Reading an antibody interface on a bacterial zinc finger protein

The starting design is an antibody Fv modelled against a bacterial protein containing a DksA/TraR C4-type zinc finger domain. Its heavy chain rests on a helix near the target's C-terminus, its light chain reaches an earlier helix, and both meet over an acidic, cysteine-bearing loop.

Target: MNKEKLEAIKNELEDEKALLEVKIDTLEKGEDFGSDVDSLEEETDESEAWENQSSASQELRQRLADIDLALEKIDKETYGKCEECGEDLGAEMIQINSTSRLCRPCKKLAREGEAI

Starting design: VH: EVQLVESGGGLVQPGGSLRLSCAASGFTFDYYWMNWVRQAPGKGLEWVGEIRTEIFNYTTHYAESVKGRFTISRDDSKNSLYLQMNSLKTEDTAVYYCARRLNRLLGLSEGESGLDPWGQGTTVTVSS VL: DIVMTQTPLSLSVTPGQPASISCKSSQSLLVSKGRSRLNWVLQKPGQSPQRLIYEISKRASGVPDRFSGSGSGTDFTLKISRVEAEDVGVYYCMQDFPVITFGQGTKLEIK

Binder residues carry H: for the heavy chain or L: for the light chain, and target residues have no prefix. Numbering runs sequentially along each chain, without an antibody numbering scheme. All structures and binding outcomes here are computed predictions, not measurements.

At the central loop, H:R52 pairs with E87, L:R35 pairs with E83, and L:R37 hydrogen bonds to the backbone of E83 and E84. To one side, H:I55, H:F56, H:L105 and H:L106 cover the helix running from P105 to A110. To the other, L:S28 and L:L30 lie against K76.

Trial 1 combines H:L105Y, L:S28W and L:S32K. H:L105, in CDR-H3, sits against E84, L102, C106 and A110. In CDR-L1, L:S28 touches K76, while L:S32 grazes L69, E83 and R101. Is this set positive, negative or null for affinity?

Prediction: Negative, most likely, so the starting design stays. The variant cannot be placed reliably on the target. Larger side chains may crowd the interface, but no single change can be blamed.

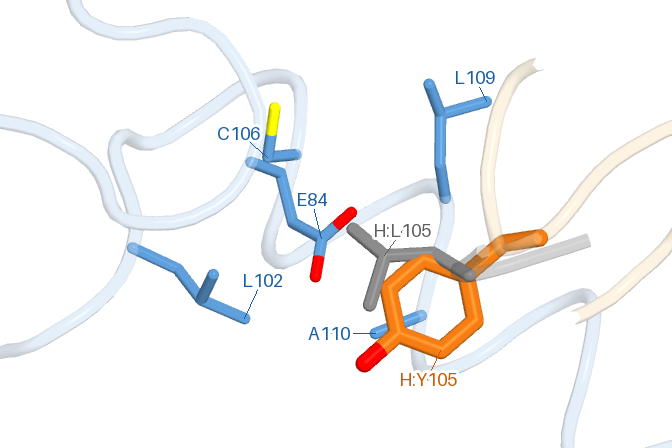
H:L105Y beside E84, L102, C106, L109 and A110, with the old side chain gray, the new one orange and target residues blue. In every panel, a dashed line is a polar contact in that particular model; the text follows the consensus of the predictions, so the two can differ.

Trial 2 makes H:R104K in CDR-H3. The arginine lies against E84 and hydrogen bonds to it through its own backbone. What happens to binding?

Prediction: It likely stays put, and the change is not kept. Lysine only brushes E84, though keeping a positive charge near this acidic loop may be enough.

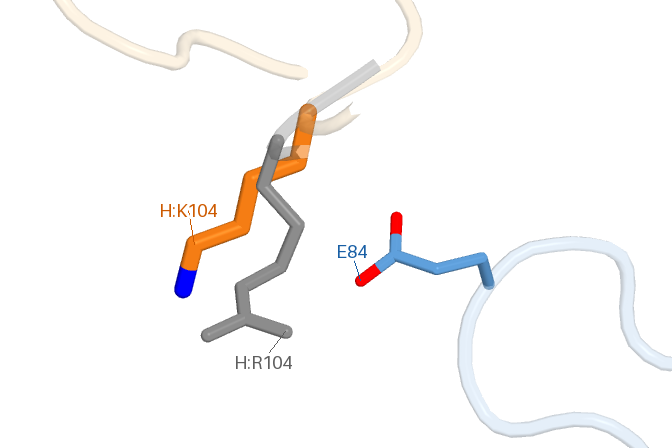
H:R104K next to E84.

Trial 3 makes H:I55V in CDR-H2, where isoleucine touches P105 and K108. How does this affect complex formation?

Prediction: Complex formation is expected to be unaffected, and isoleucine stays. The shorter valine keeps P105 but loses K108, which suggests that this contact contributes little.

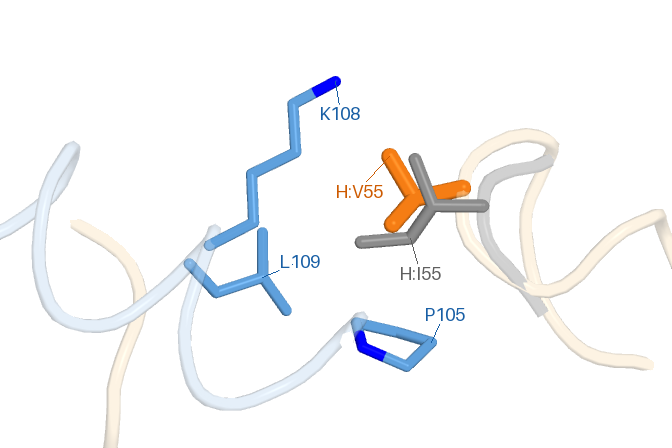
H:I55V with P105, K108 and L109.

Trial 4 makes L:V31T in CDR-L1. The valine rests on E83, and its backbone hydrogen bonds to K73. Could you say whether this is likely to hurt the interaction?

Prediction: No, the interaction probably stays the same, and valine is retained. Threonine has no lasting target contact, and some contacts elsewhere lapse, including L:L30 with E72. Meanwhile L:S32 gains a hydrogen bond to R101 and L:R37 a salt bridge to E84, so gains may offset losses.

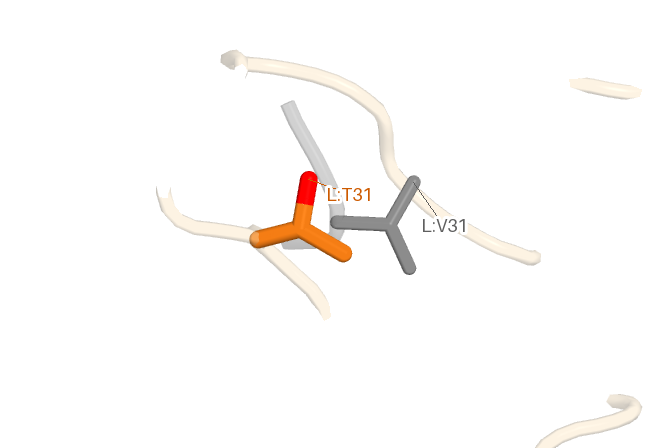
L:V31T, with the old binder laid onto the new pose and no target residue near enough to draw.

Trial 5 makes L:F97W in CDR-L3. The phenylalanine lies across K81, E83 and G86 of the central loop. Would you rate this as positive, negative or null for affinity?

Prediction: Positive, most likely, and by a large margin, making this the best design so far. Tryptophan keeps those contacts, reaches T78 and C82, and hydrogen bonds to the backbone of C82 and E83. Nearby, L:R37 trades its bond to the E83 backbone for a salt bridge with E84. The indole probably suits this loop because it offers both a broader surface and an NH donor, which phenylalanine lacks.

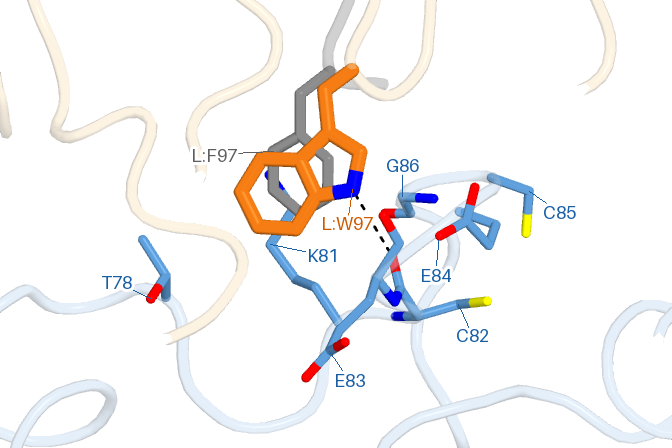
L:F97W with T78 and the loop from K81 to G86.

Trial 6 combines H:R101N, L:V31H and L:R37Y. H:R101, in CDR-H3, skims E84. In CDR-L1, L:V31 touches E83 and L:R37 forms its salt bridge with E84. What happens to binding in this variant?

Prediction: It likely goes down sharply, and the changes are dropped. No dependable pose emerges. Removing two arginines beside an acidic loop is a plausible cause, but their effects cannot be separated from the histidine's.

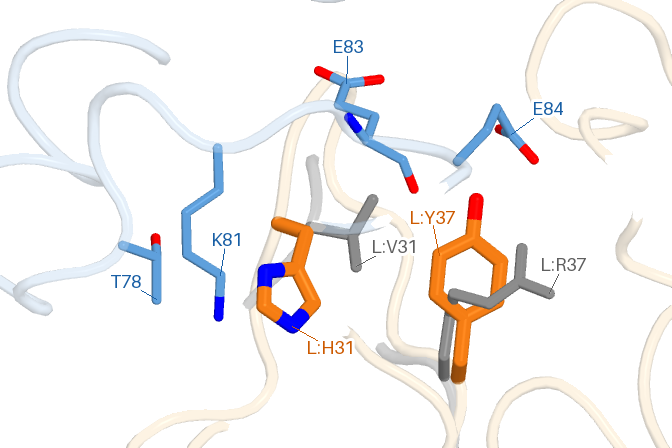
L:R37Y and L:V31H, laid onto the earlier design's pose, with T78, K81, E83 and E84.

Trial 7 combines H:L102P, L:R35N and L:P98R. H:L102, in CDR-H3, has no regular target contact, L:R35 in CDR-L1 pairs with E83 and E84, and L:P98 in CDR-L3 rests on G86. What do you predict for complex formation?

Prediction: It should be about unchanged, and the set is not kept. The new proline and asparagine make no lasting contacts, L:R98 still meets G86, and L:W97 loses its packing with C82 and E83. The contacts do not explain why these losses cost so little.

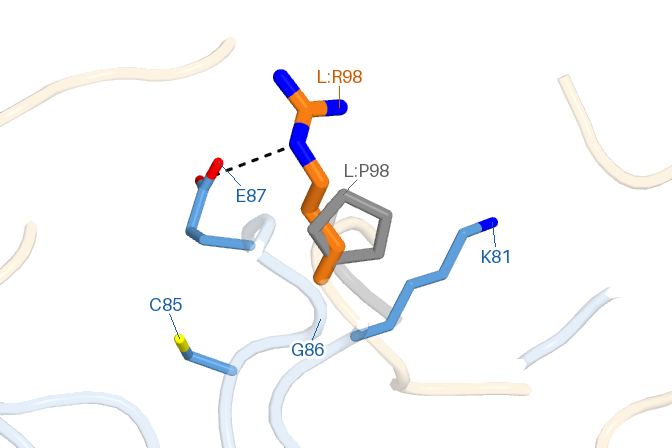
L:P98R with K81, C85, G86 and E87.

Trial 8 combines H:W33F, H:T53S and H:I55L. H:W33, in CDR-H1, touches C85. In CDR-H2, H:T53 does not engage the target, and H:I55 now lies against K108 and L109. Is this set likely to hurt the interaction?

Prediction: No, it should help, and this becomes the best design so far. H:F33 keeps C85, H:S53 stays off the target, and H:L55 adds P105. Hydrogen bonds involving the backbone appear between H:R52 and C85, H:G107 and G113, and L:W97 and K81, while L:S28 leaves K76. The reshaped side chains may let the heavy chain settle more snugly, though the credit belongs to the set.

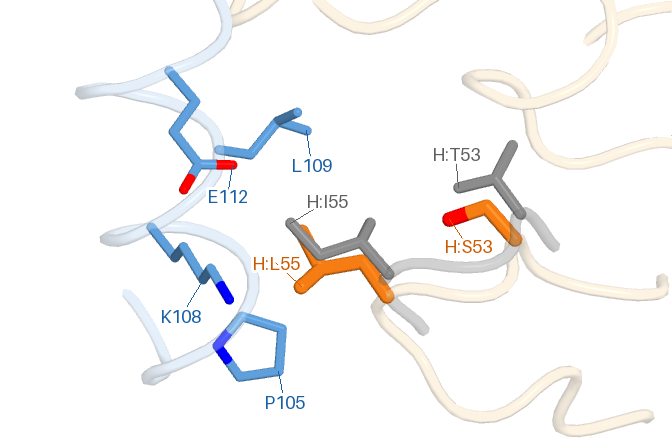
H:I55L and H:T53S with P105, K108, L109 and E112.

Trial 9 makes H:R52L in CDR-H2. The arginine lies along E87, forms a salt bridge with it, and hydrogen bonds to the C85 backbone. Is the change positive, negative or null for affinity?

Prediction: Strongly negative, most likely, so arginine stays. The variant has no trustworthy placement on the target. Leucine supplies neither a charge nor a side-chain hydrogen bond, which suggests that these polar contacts anchor the heavy chain.

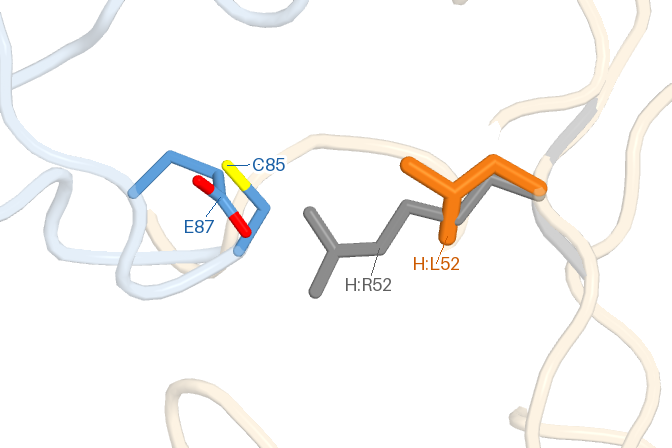
H:R52L, laid onto the earlier design's pose, with C85 and E87.

Trial 10 combines H:N103H, L:R35K and L:R37F. H:N103, in CDR-H3, grazes E84 and L109. L:R35 pairs with E83 and E84, and L:R37 holds both the side chain and backbone of E84. What happens to binding?

Prediction: It likely goes down, and the set is discarded. Histidine only brushes E84, C85 and C106, lysine keeps just the E84 salt bridge, and phenylalanine hardly meets E83 and E84. Heavy-chain contacts with K108, G113 and I116 also go. A weaker polar grip on the loop may be responsible, although no change is isolated.

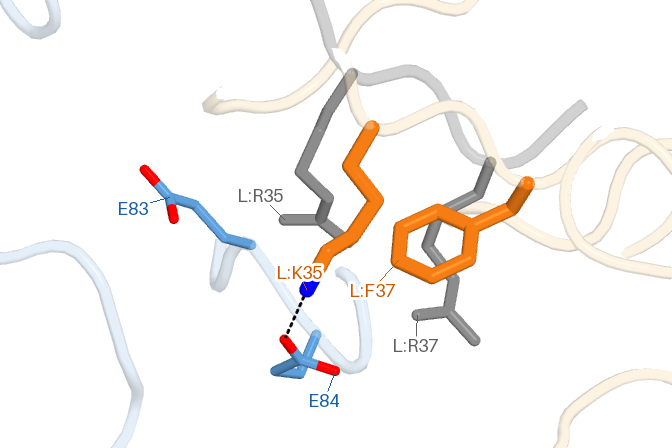
L:R37F and L:R35K with E83 and E84.

Trial 11 makes H:Y31N in CDR-H1, where tyrosine touches I116 at the target's C-terminus. How does complex formation respond?

Prediction: It is expected to be unaffected, and tyrosine stays. Asparagine finds no stable partner, and other contacts with G113 and I116 lapse, while L:S28 picks up K76 and L:L30 picks up K73. The target's tail may matter little, or the light chain may compensate.

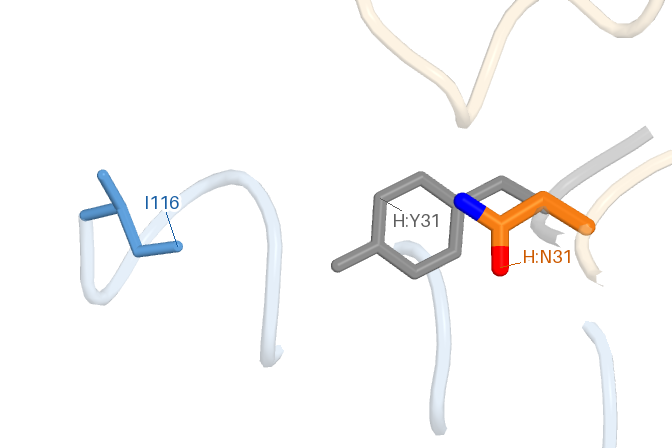
H:Y31N next to I116.

Trial 12 makes L:L30Y in CDR-L1. The leucine rests on E72 and K76, with a hydrogen bond from its backbone to T78. Would you expect this to hurt the interaction?

Prediction: No, it should help, and the variant becomes the best design so far. Tyrosine keeps these contacts and extends along the helix to L69 and K73. Its ring probably covers more of the nonpolar surface formed by L69 and the stems of the charged side chains.

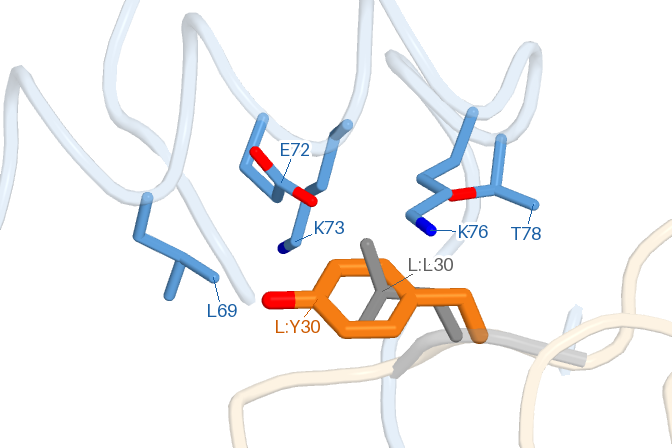
L:L30Y with L69, E72, K73, K76 and T78.

Trial 13 makes H:L105D. This CDR-H3 leucine now nestles among E84, C106, L109 and A110. Is the change positive, negative or null for affinity?

Prediction: Negative, most likely, so leucine stays. Aspartate bonds to E84 through its backbone but loses the packing and brings a negative charge close to that glutamate. L:R35 also loses its salt bridge to E84. Lost hydrophobic contact and charge repulsion probably both contribute.

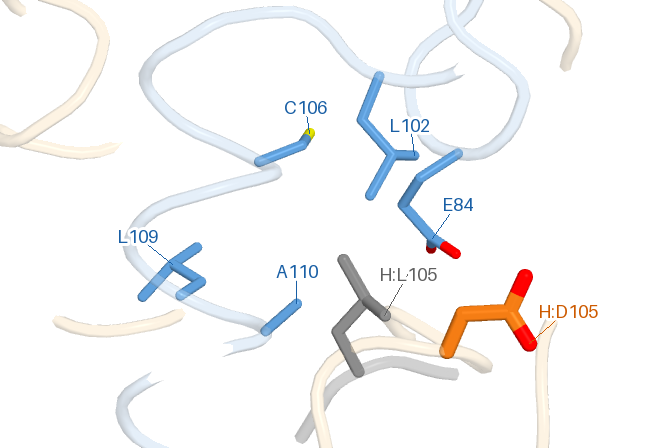
H:L105D with E84, L102, C106, L109 and A110.

Trial 14 combines H:Y31K, H:R104K and L:R37Y. H:Y31 now has no lasting contact, both arginines form salt bridges with E84, and L:R37 also bonds to the backbone of E83 and E84. What happens to binding?

Prediction: It likely goes down, and the changes are not kept. H:K31 stays off the target and H:K104 only grazes E84. L:Y37 touches E84 and hydrogen bonds to it and to the E83 backbone. CDR-L1 gains other hydrogen bonds, but L:Y30 loses L69 and K73, and H:F33 loses C85. Neutral hydrogen bonds may not make up for the lost salt bridges and packing, though individual effects remain uncertain.

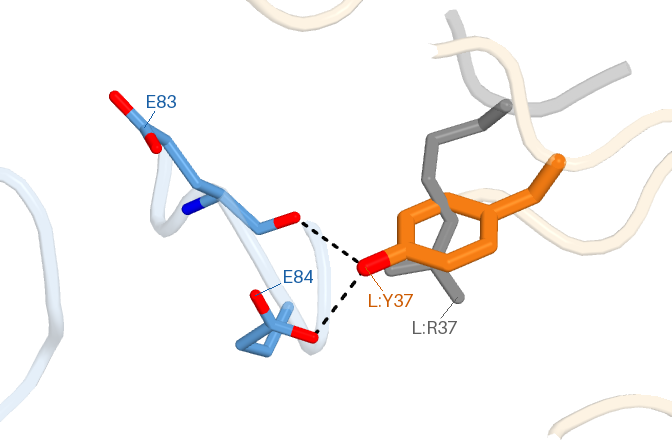
L:R37Y with E83 and E84.

The best design overall comes from trial 12. It carries H:W33F, H:T53S, H:I55L, L:L30Y and L:F97W, has a confidently modelled interface, and is predicted to bind far better than the start.

Final design: VH: EVQLVESGGGLVQPGGSLRLSCAASGFTFDYYFMNWVRQAPGKGLEWVGEIRSELFNYTTHYAESVKGRFTISRDDSKNSLYLQMNSLKTEDTAVYYCARRLNRLLGLSEGESGLDPWGQGTTVTVSS VL: DIVMTQTPLSLSVTPGQPASISCKSSQSLYVSKGRSRLNWVLQKPGQSPQRLIYEISKRASGVPDRFSGSGSGTDFTLKISRVEAEDVGVYYCMQDWPVITFGQGTKLEIK

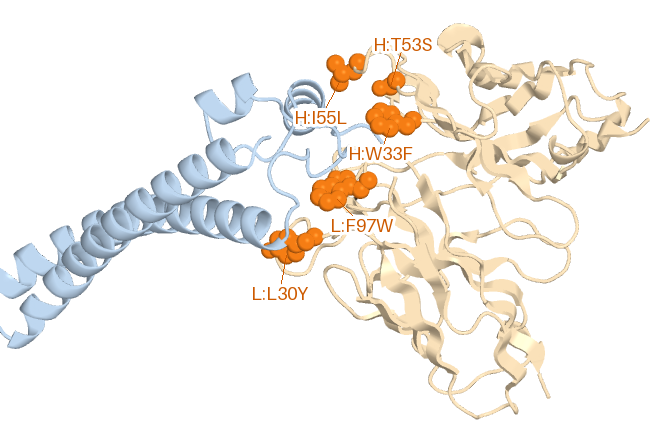
The whole final complex, with the target pale blue, the binder pale orange and side chains that differ from the start as orange spheres.

What does this target want from a binder? The predictions favour a tryptophan at L:97 to cover the central loop and bond to its backbone, and a tyrosine at L:30 to lie along the helix from L69 to K76. They also favour arginines facing the loop's acids: H:R52 at E87 and probably L:R37 at E84, since every variant with an aromatic at L:37 fares worse, though always alongside other changes. On the helix from P105 to A110, they favour hydrophobic cover from H:L105 and its neighbours, with H:L55 supported only together with H:F33 and H:S53.

The changes to avoid are stripping the polar contacts from H:52, putting an acid at H:105 and, less certainly, placing aromatics at H:105 or L:37. The single changes tried at H:31, H:104 and L:31, like valine at H:55, leave predicted binding about where it is.